Designing a minibinder for a fungal ricin B lectin domain

A tryptophan, its broad ring projecting from a strand, marks this site on a ricin B lectin domain-containing protein from Agaricomycetes. All structures and outcomes here are computed, with no binding measurements behind them.

Target sequence: MSSEVVSGQSYRITNVKAGNALDLSGVDNRSIIGYPYHGGMNQQWTFTWEGDAWSIRSVSSSKYLGIDGNPNNGTKLVADTQMFKWHIWRDAMDENNFRIFVPNTHQNVDLSNHGDPTPGNPIIIWSTWSGVHQTWKIERRMSLPYSIFVLF

Starting binder, 90 residues: DNLTPEEELAALDRRLKNSIKDAVEDEALQRLIYSLFKEAKRDAKDKQEFFELMFQKFEDNGIGATEEMYELIVEFVKIYDRMVQVEARL

Computed backbone of the complex, before any changes:
């Protein structure tokens, strides 16, 4: 059964290759990095359908997932107060996985360095290819959280 | 009910042409996209490489990054994968 992203709901976003979460760094409250999943609010994202594309907003900061400048290969993802919109489509290789695109481009969200699992590895945009480090699981978190969270 | 491999390949080619026709109104663009599929299939060693080549060819030819074109590439990967499976029985 395929999962569905529902407008107004919050999800974790994890890299198919590395298993790491798309994480808003607690150090600067701006950098978007790969980091082991721990369930903190800085690894939870609210998806909202904006009529033509999605906005993705950090539960921890209320900032929007966006890019740092012009949409070029290697441009880093950041959290920003200004809304940025995304196209989210299922992967052709495995329809259970998603790709997250800069609208009207072939560039999609990529865990840099070919999905290197090192905590803190930047998340970027890059031209679409078959690398599974460009594909993501978008999943609801546990319904009864009781874990103690730490920063990161 | 039981198609020969040759009949299956002919059906897959019709599916390919129909998918392009349904996604693209401009006949010259339809012919270009059909040729890009054929080139990618000829050159790819597996469906992962086919997918990469299709995106590269669309970008190189200025074919817009719309939902319709993305869904077309998704359909192309399915058609490619089936063609390869059928061809293995020839």
């Amino acid at each position: 059964m395929s999962s569905e992203v529902v407008s107004g709901q919050s999800y974790r976003i994890t890299n198919v290759k590395a298993g790491n979460a798309l994480d808003l760094s607690g150090v600067d409250n701006r950098s978007i990095i790969g980091y082991p999943y721990h369930g903190g609010m800085n690894q939870q994202w609210t998806f909202t359908w904006e009529g033509d594309a999605w906005s993705i907003r950090s539960v921890s900061s209320s900032k929007y997932l966006g890019i740092d400048g012009n949409p070029n290969n290697g441009t880093k993802l950041v959290a920003d107060t200004q809304m940025f919109k995304w196209h989210i489509w299922r992967d052709a290789m495995d329809e259970n996985n998603f790709r997250i695109f800069v609208p009207n481009t072939h560039q999609n969200v990529d865990l840099s360095n070919h999905g290197d699992p090192t905590p803190g590895n930047p998340i970027i945009i890059w031209s679409t290819w078959s690398g599974v480090h460009q594909t993501w699981k978008i999943e609801r978190r546990m319904s009864l959280p009781y874990s103690i969270f730490v920063l990161f | 009910d039981n198609l020969t491999p040759e009949e299956e390949l002919a059906a897959l080619d019709r599916r390919l042409k129909n998918s392009i026709k349904d996604a693209v109104e401009d006949e010259a663009l339809q012919r270009l996209i059909y040729s890009l599929f054929k080139e990618a299939k000829r050159d790819a060693k597996d469906k992962q490489e086919f997918f990469e080549l299709m995106f590269q060819k669309f970008e190189d030819n200025g074919i817009g990054a719309t939902e319709e074109m993305y869904e077309l590439i998704v359909e192309f990967v399915k058609i490619y994968d089936r063609m390869v499976q059928v061809e293995a029985r020839l």

The binder meets the target through helix 3, helix 4 and the loop between them. Each trial makes one substitution in the best design so far, the incumbent.

Trial 1. The binder's Y70, in helix 4, lies against target W89 and F101 and hydrogen-bonds to the backbone of R90. Following Y to L at position 70, how does predicted binding compare with the incumbent's?

Result: It is far worse, with no reliable pose. Leucine probably cannot replace either the ring's packing or the hydroxyl's bond.

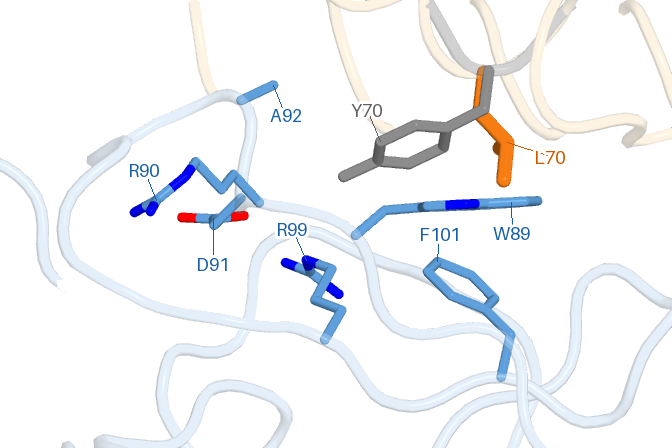
Y to L at position 70, laid onto the earlier pose near W89, R90 and F101, with the old side chain gray, the new orange and target residues blue. In every panel, a dashed line is a polar contact in that particular model; only those that persist from model to model count as bonds in the text.

Trial 2. The binder's F51, in helix 3, nestles among target A92, M93, R99, T128, W129 and S130. Is the variant with F to V at position 51 predicted to bind worse?

Result: Yes, far worse, and its placement is uncertain. Valine is probably too short to fill this pocket.

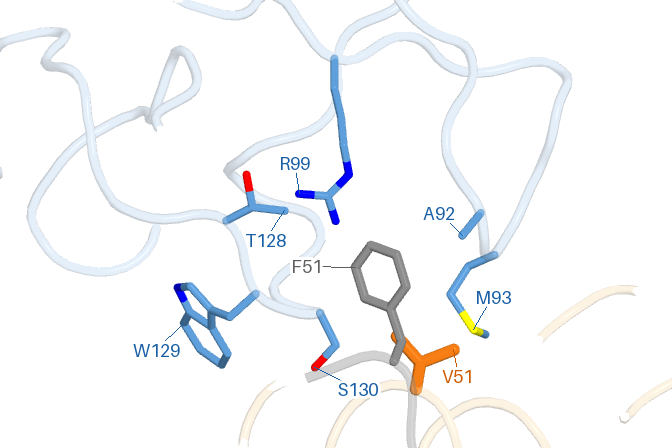
F to V at position 51, with target A92, M93, R99 and W129.

Trial 3. Should Y to F at position 70, which keeps the ring beside target W89 and F101 but removes the hydroxyl bonded to R90, change predicted binding?

Result: Yes, greatly for the worse, leaving no dependable pose. This suggests that the hydroxyl itself matters.

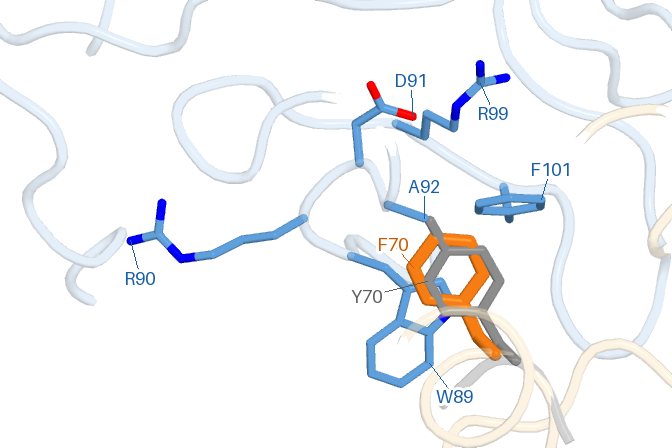
Y to F at position 70, with target W89, R90 and F101.

Trial 4. The binder's loop residue A65 touches target N104, T105 and H106. Following A to L at position 65, how does predicted binding compare?

Result: It is better, and L65 is carried forward. Leucine gives up N104 but reaches F101, plausibly covering more hydrophobic surface. Binder E59 also gains hydrogen bonds to target H106 and Q107, and binder Q48 to S130.

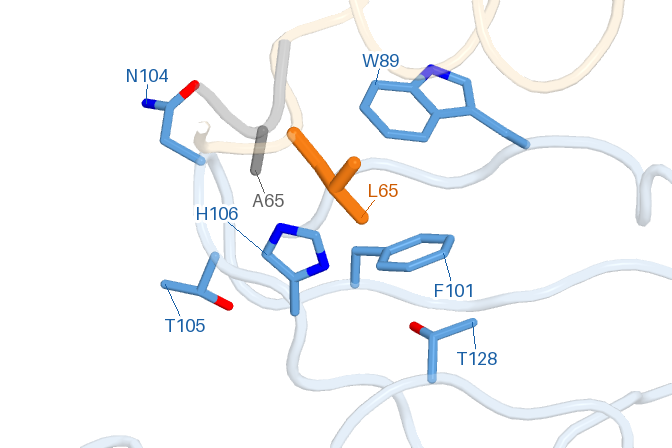
A to L at position 65, with target F101, T105 and H106.

Trial 5. The binder's L65 now rests against target F101, T105 and H106. Is the variant with L to F at position 65 predicted to bind worse?

Result: Yes, far worse. The ring adds target W89 and N104, but the new hydrogen bonds from binder Q48 and E59 vanish. In this setting, its bulk may unsettle its neighbours.

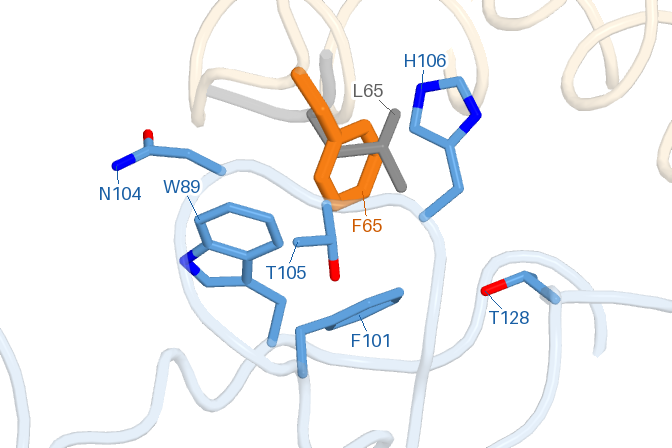
L to F at position 65, with target W89, F101 and H106.

Trial 6. The binder's F55, in helix 3, touches target T128. Should F to M at position 55 change predicted binding?

Result: Yes, for the better, and M55 joins the incumbent. Methionine keeps T128, while binder L65 reaches target W89 and binder Q48 and V77 meet M93. A flexible chain may let the helices settle, although some hydrogen bonds are lost.

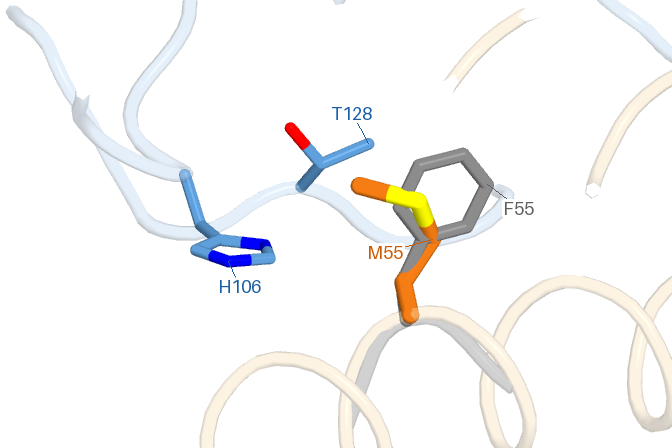
F to M at position 55, with target H106 and T128.

Trial 7. The binder's V77, in helix 4, leans on target M93. Following V to D at position 77, how does predicted binding compare?

Result: It is worse. Aspartate only grazes A92 and M93, and its charge probably suits that nonpolar patch poorly.

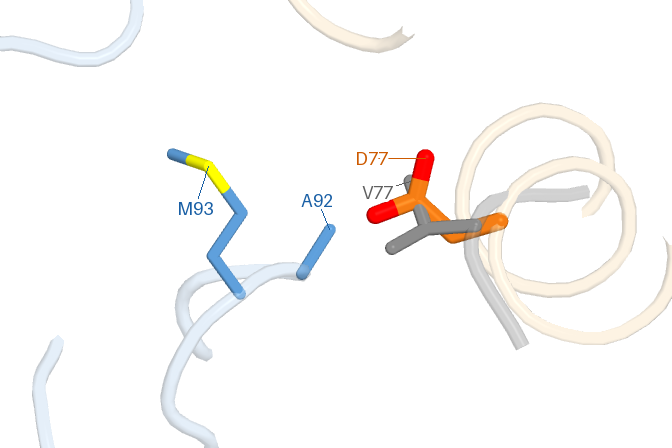
V to D at position 77, with target A92 and M93.

Trial 8. With M55 in place, the binder's L65 touches target W89, F101 and H106. Is the variant with L to F at position 65 predicted to bind worse here?

Result: No, they are comparable, and leucine stays. The ring keeps those partners and adds T105. Only position 55 differs from trial 5, so methionine there may leave room that phenylalanine did not.

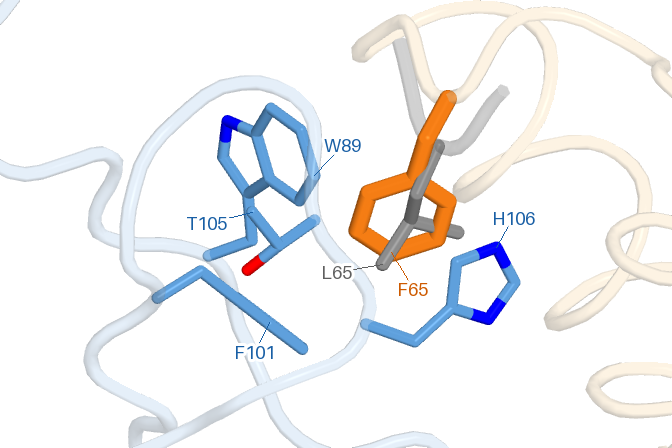
L to F at position 65, with target W89, F101, T105 and H106.

Trial 9. The binder's K47, in helix 3, just brushes target M93. Should K to L at position 47 change predicted binding?

Result: Yes, greatly for the worse. Leucine does settle against M93, but the pose shifts and binder V77 loses that same residue. The local gain apparently comes at the expense of the wider fit.

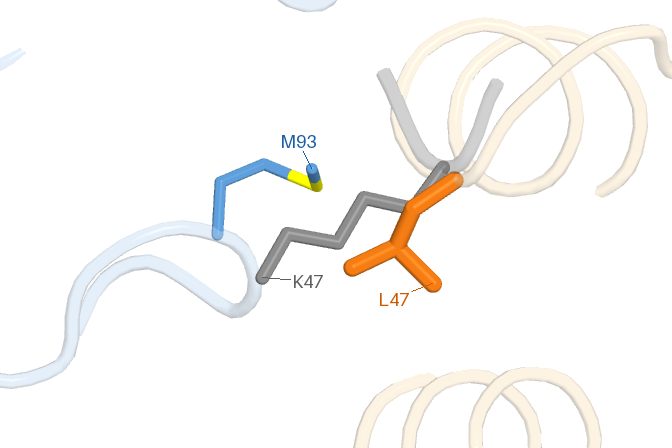
K to L at position 47, with target M93.

Trial 10. The binder's V74, in helix 4, sits against target A92. Following V to F at position 74, how does predicted binding compare?

Result: It is worse. The ring also reaches target R90 and E95, but binder L65 loses W89 and binder V77 loses M93. The extra bulk may prop the helix away.

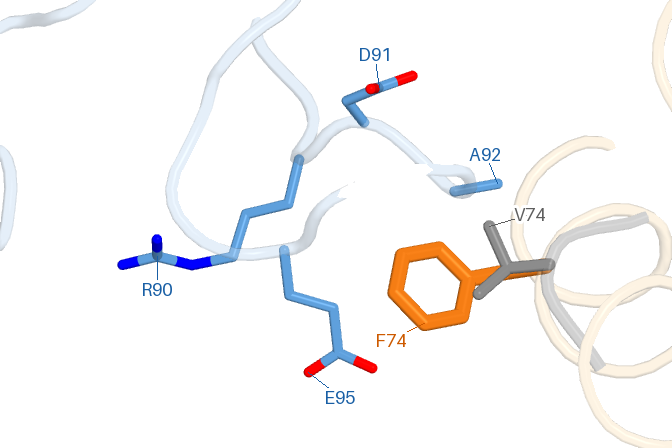
V to F at position 74, with target R90, A92 and E95.

Trial 11. The binder's E52, in helix 3, lies along target W129 and hydrogen-bonds to S130. Is the variant with E to F at position 52 predicted to bind worse?

Result: No, they are comparable, and the incumbent stands. Phenylalanine keeps W129 but loses the bond. New contacts from binder Q48 and F51 to target S130 may compensate.

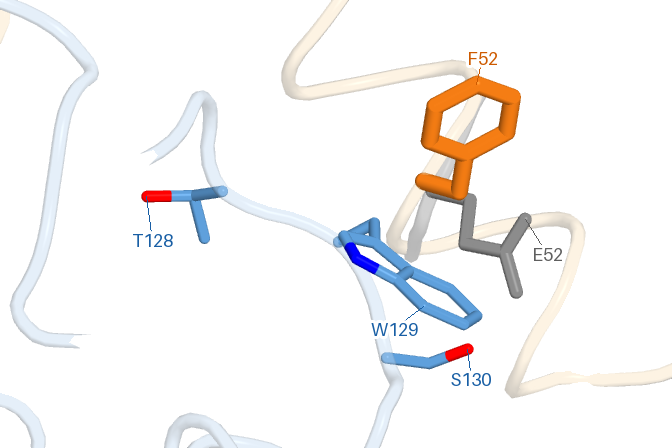
E to F at position 52, with target W129 and S130.

Trial 12. In the present incumbent, Y70 touches target W89, R90 and F101 and still bonds to the R90 backbone. Should Y to F at position 70 change predicted binding here?

Result: Yes, for the worse, though less severely than in trial 3. The ring holds W89 and F101 but loses R90, again pointing to the hydroxyl.

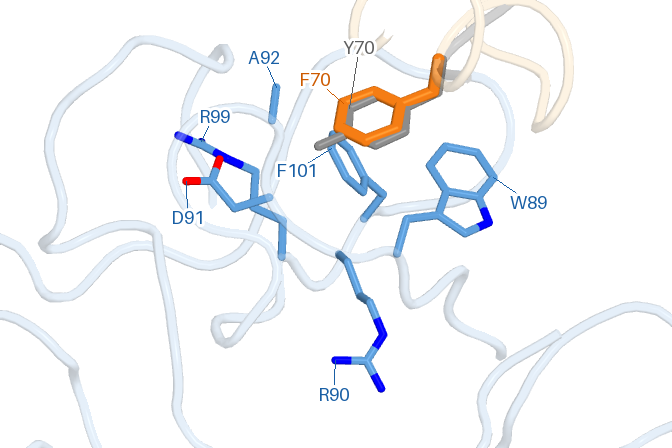
Y to F at position 70, with target W89, R90 and F101.

Trial 13. The binder's E52 still touches target W129 and bonds to S130. Following E to S at position 52, how does predicted binding compare?

Result: It is better, and S52 is adopted. Serine keeps W129 and bonds to both the side chain and backbone of S130. Binder Q48 and F51 gain contacts with S130 too, but they did so with phenylalanine, so serine's short-reaching hydrogen bonds are the likelier advantage.

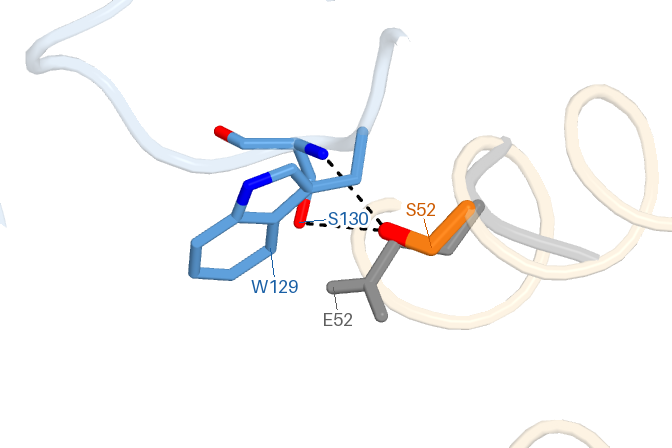
E to S at position 52, with target W129 and S130.

Trial 14. The binder's K47 remains at the fringe of target M93. Is the variant with K to T at position 47 predicted to bind worse?

Result: No, they are comparable, and lysine stays. Threonine also merely skims M93, suggesting that neither a long chain nor a positive charge is needed.

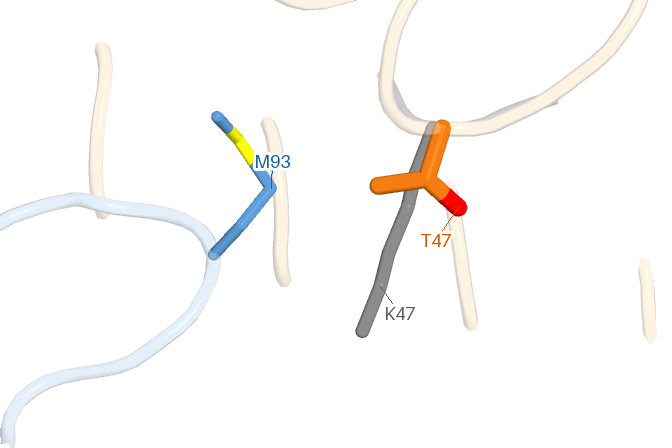
K to T at position 47, with target M93.

Trial 15. The binder's E59, in helix 3, touches target H106 and hydrogen-bonds to S127. Should E to D at position 59 change predicted binding?

Result: No, it stays about the same, and glutamate is kept. The shorter acid bonds to H106 instead of S127, apparently an even trade.

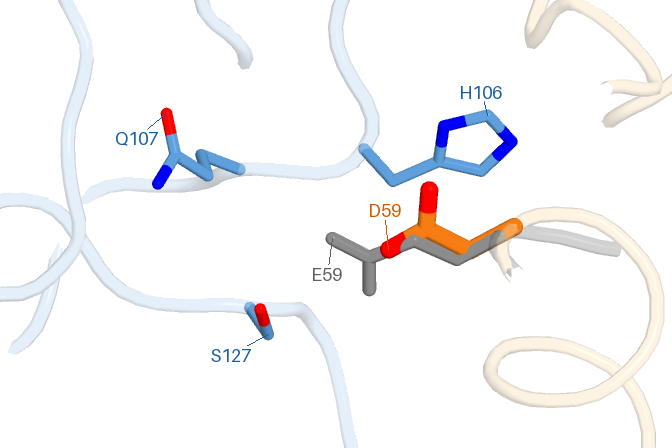
E to D at position 59, with target H106, Q107 and S127.

Trial 16. The binder's loop residue I63 hydrogen-bonds through its backbone to target H106. Following I to Y at position 63, how does predicted binding compare?

Result: It is worse, so isoleucine stays. The backbone bond survives and binder E59 gains a bond to target Q107, so the contacts do not explain the decline.

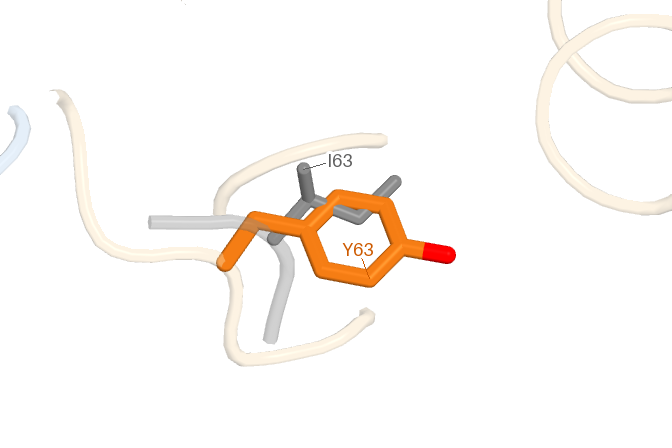
I to Y at position 63, with no target residue close enough to be drawn.

The best design carries A to L at position 65, F to M at position 55 and E to S at position 52. It is predicted to bind far better than the start, with a confidently modelled interface.

Final binder: DNLTPEEELAALDRRLKNSIKDAVEDEALQRLIYSLFKEAKRDAKDKQEFFSLMMQKFEDNGIGLTEEMYELIVEFVKIYDRMVQVEARL

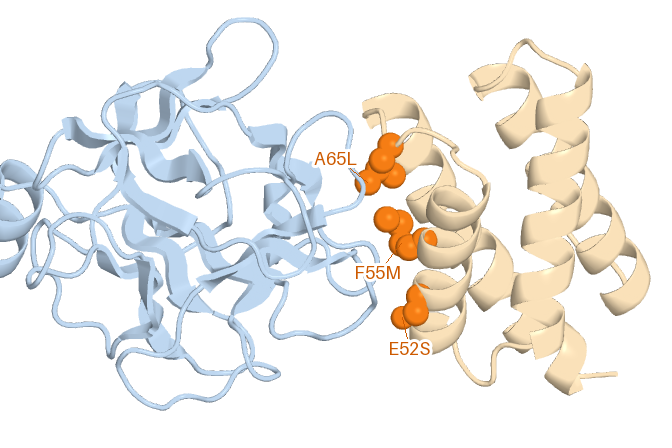
The final complex, with the target pale blue, the binder pale orange and the side chains that differ from the start as orange spheres.

The predictions favor two aromatic anchors on the binder: F51 in the pocket between target A92, M93, R99 and the loop around W129, and Y70 against target W89 and F101, its hydroxyl bonded to the R90 backbone. Around them, they favor leucine at position 65 beside target F101 and H106, flexible methionine at 55 against T128, and small, polar serine at 52 for S130. Compact, nonpolar valines at 74 and 77 suit target A92 and M93, and either acid serves at 59.

The predictions argue against shrinking F51, removing the Y70 hydroxyl, or placing aspartate at 77, leucine at 47, phenylalanine at 74 or tyrosine at 63. Phenylalanine at 65 is tolerated with M55 but not with F55. Throughout, an added contact is best judged by what it does to the rest of the interface.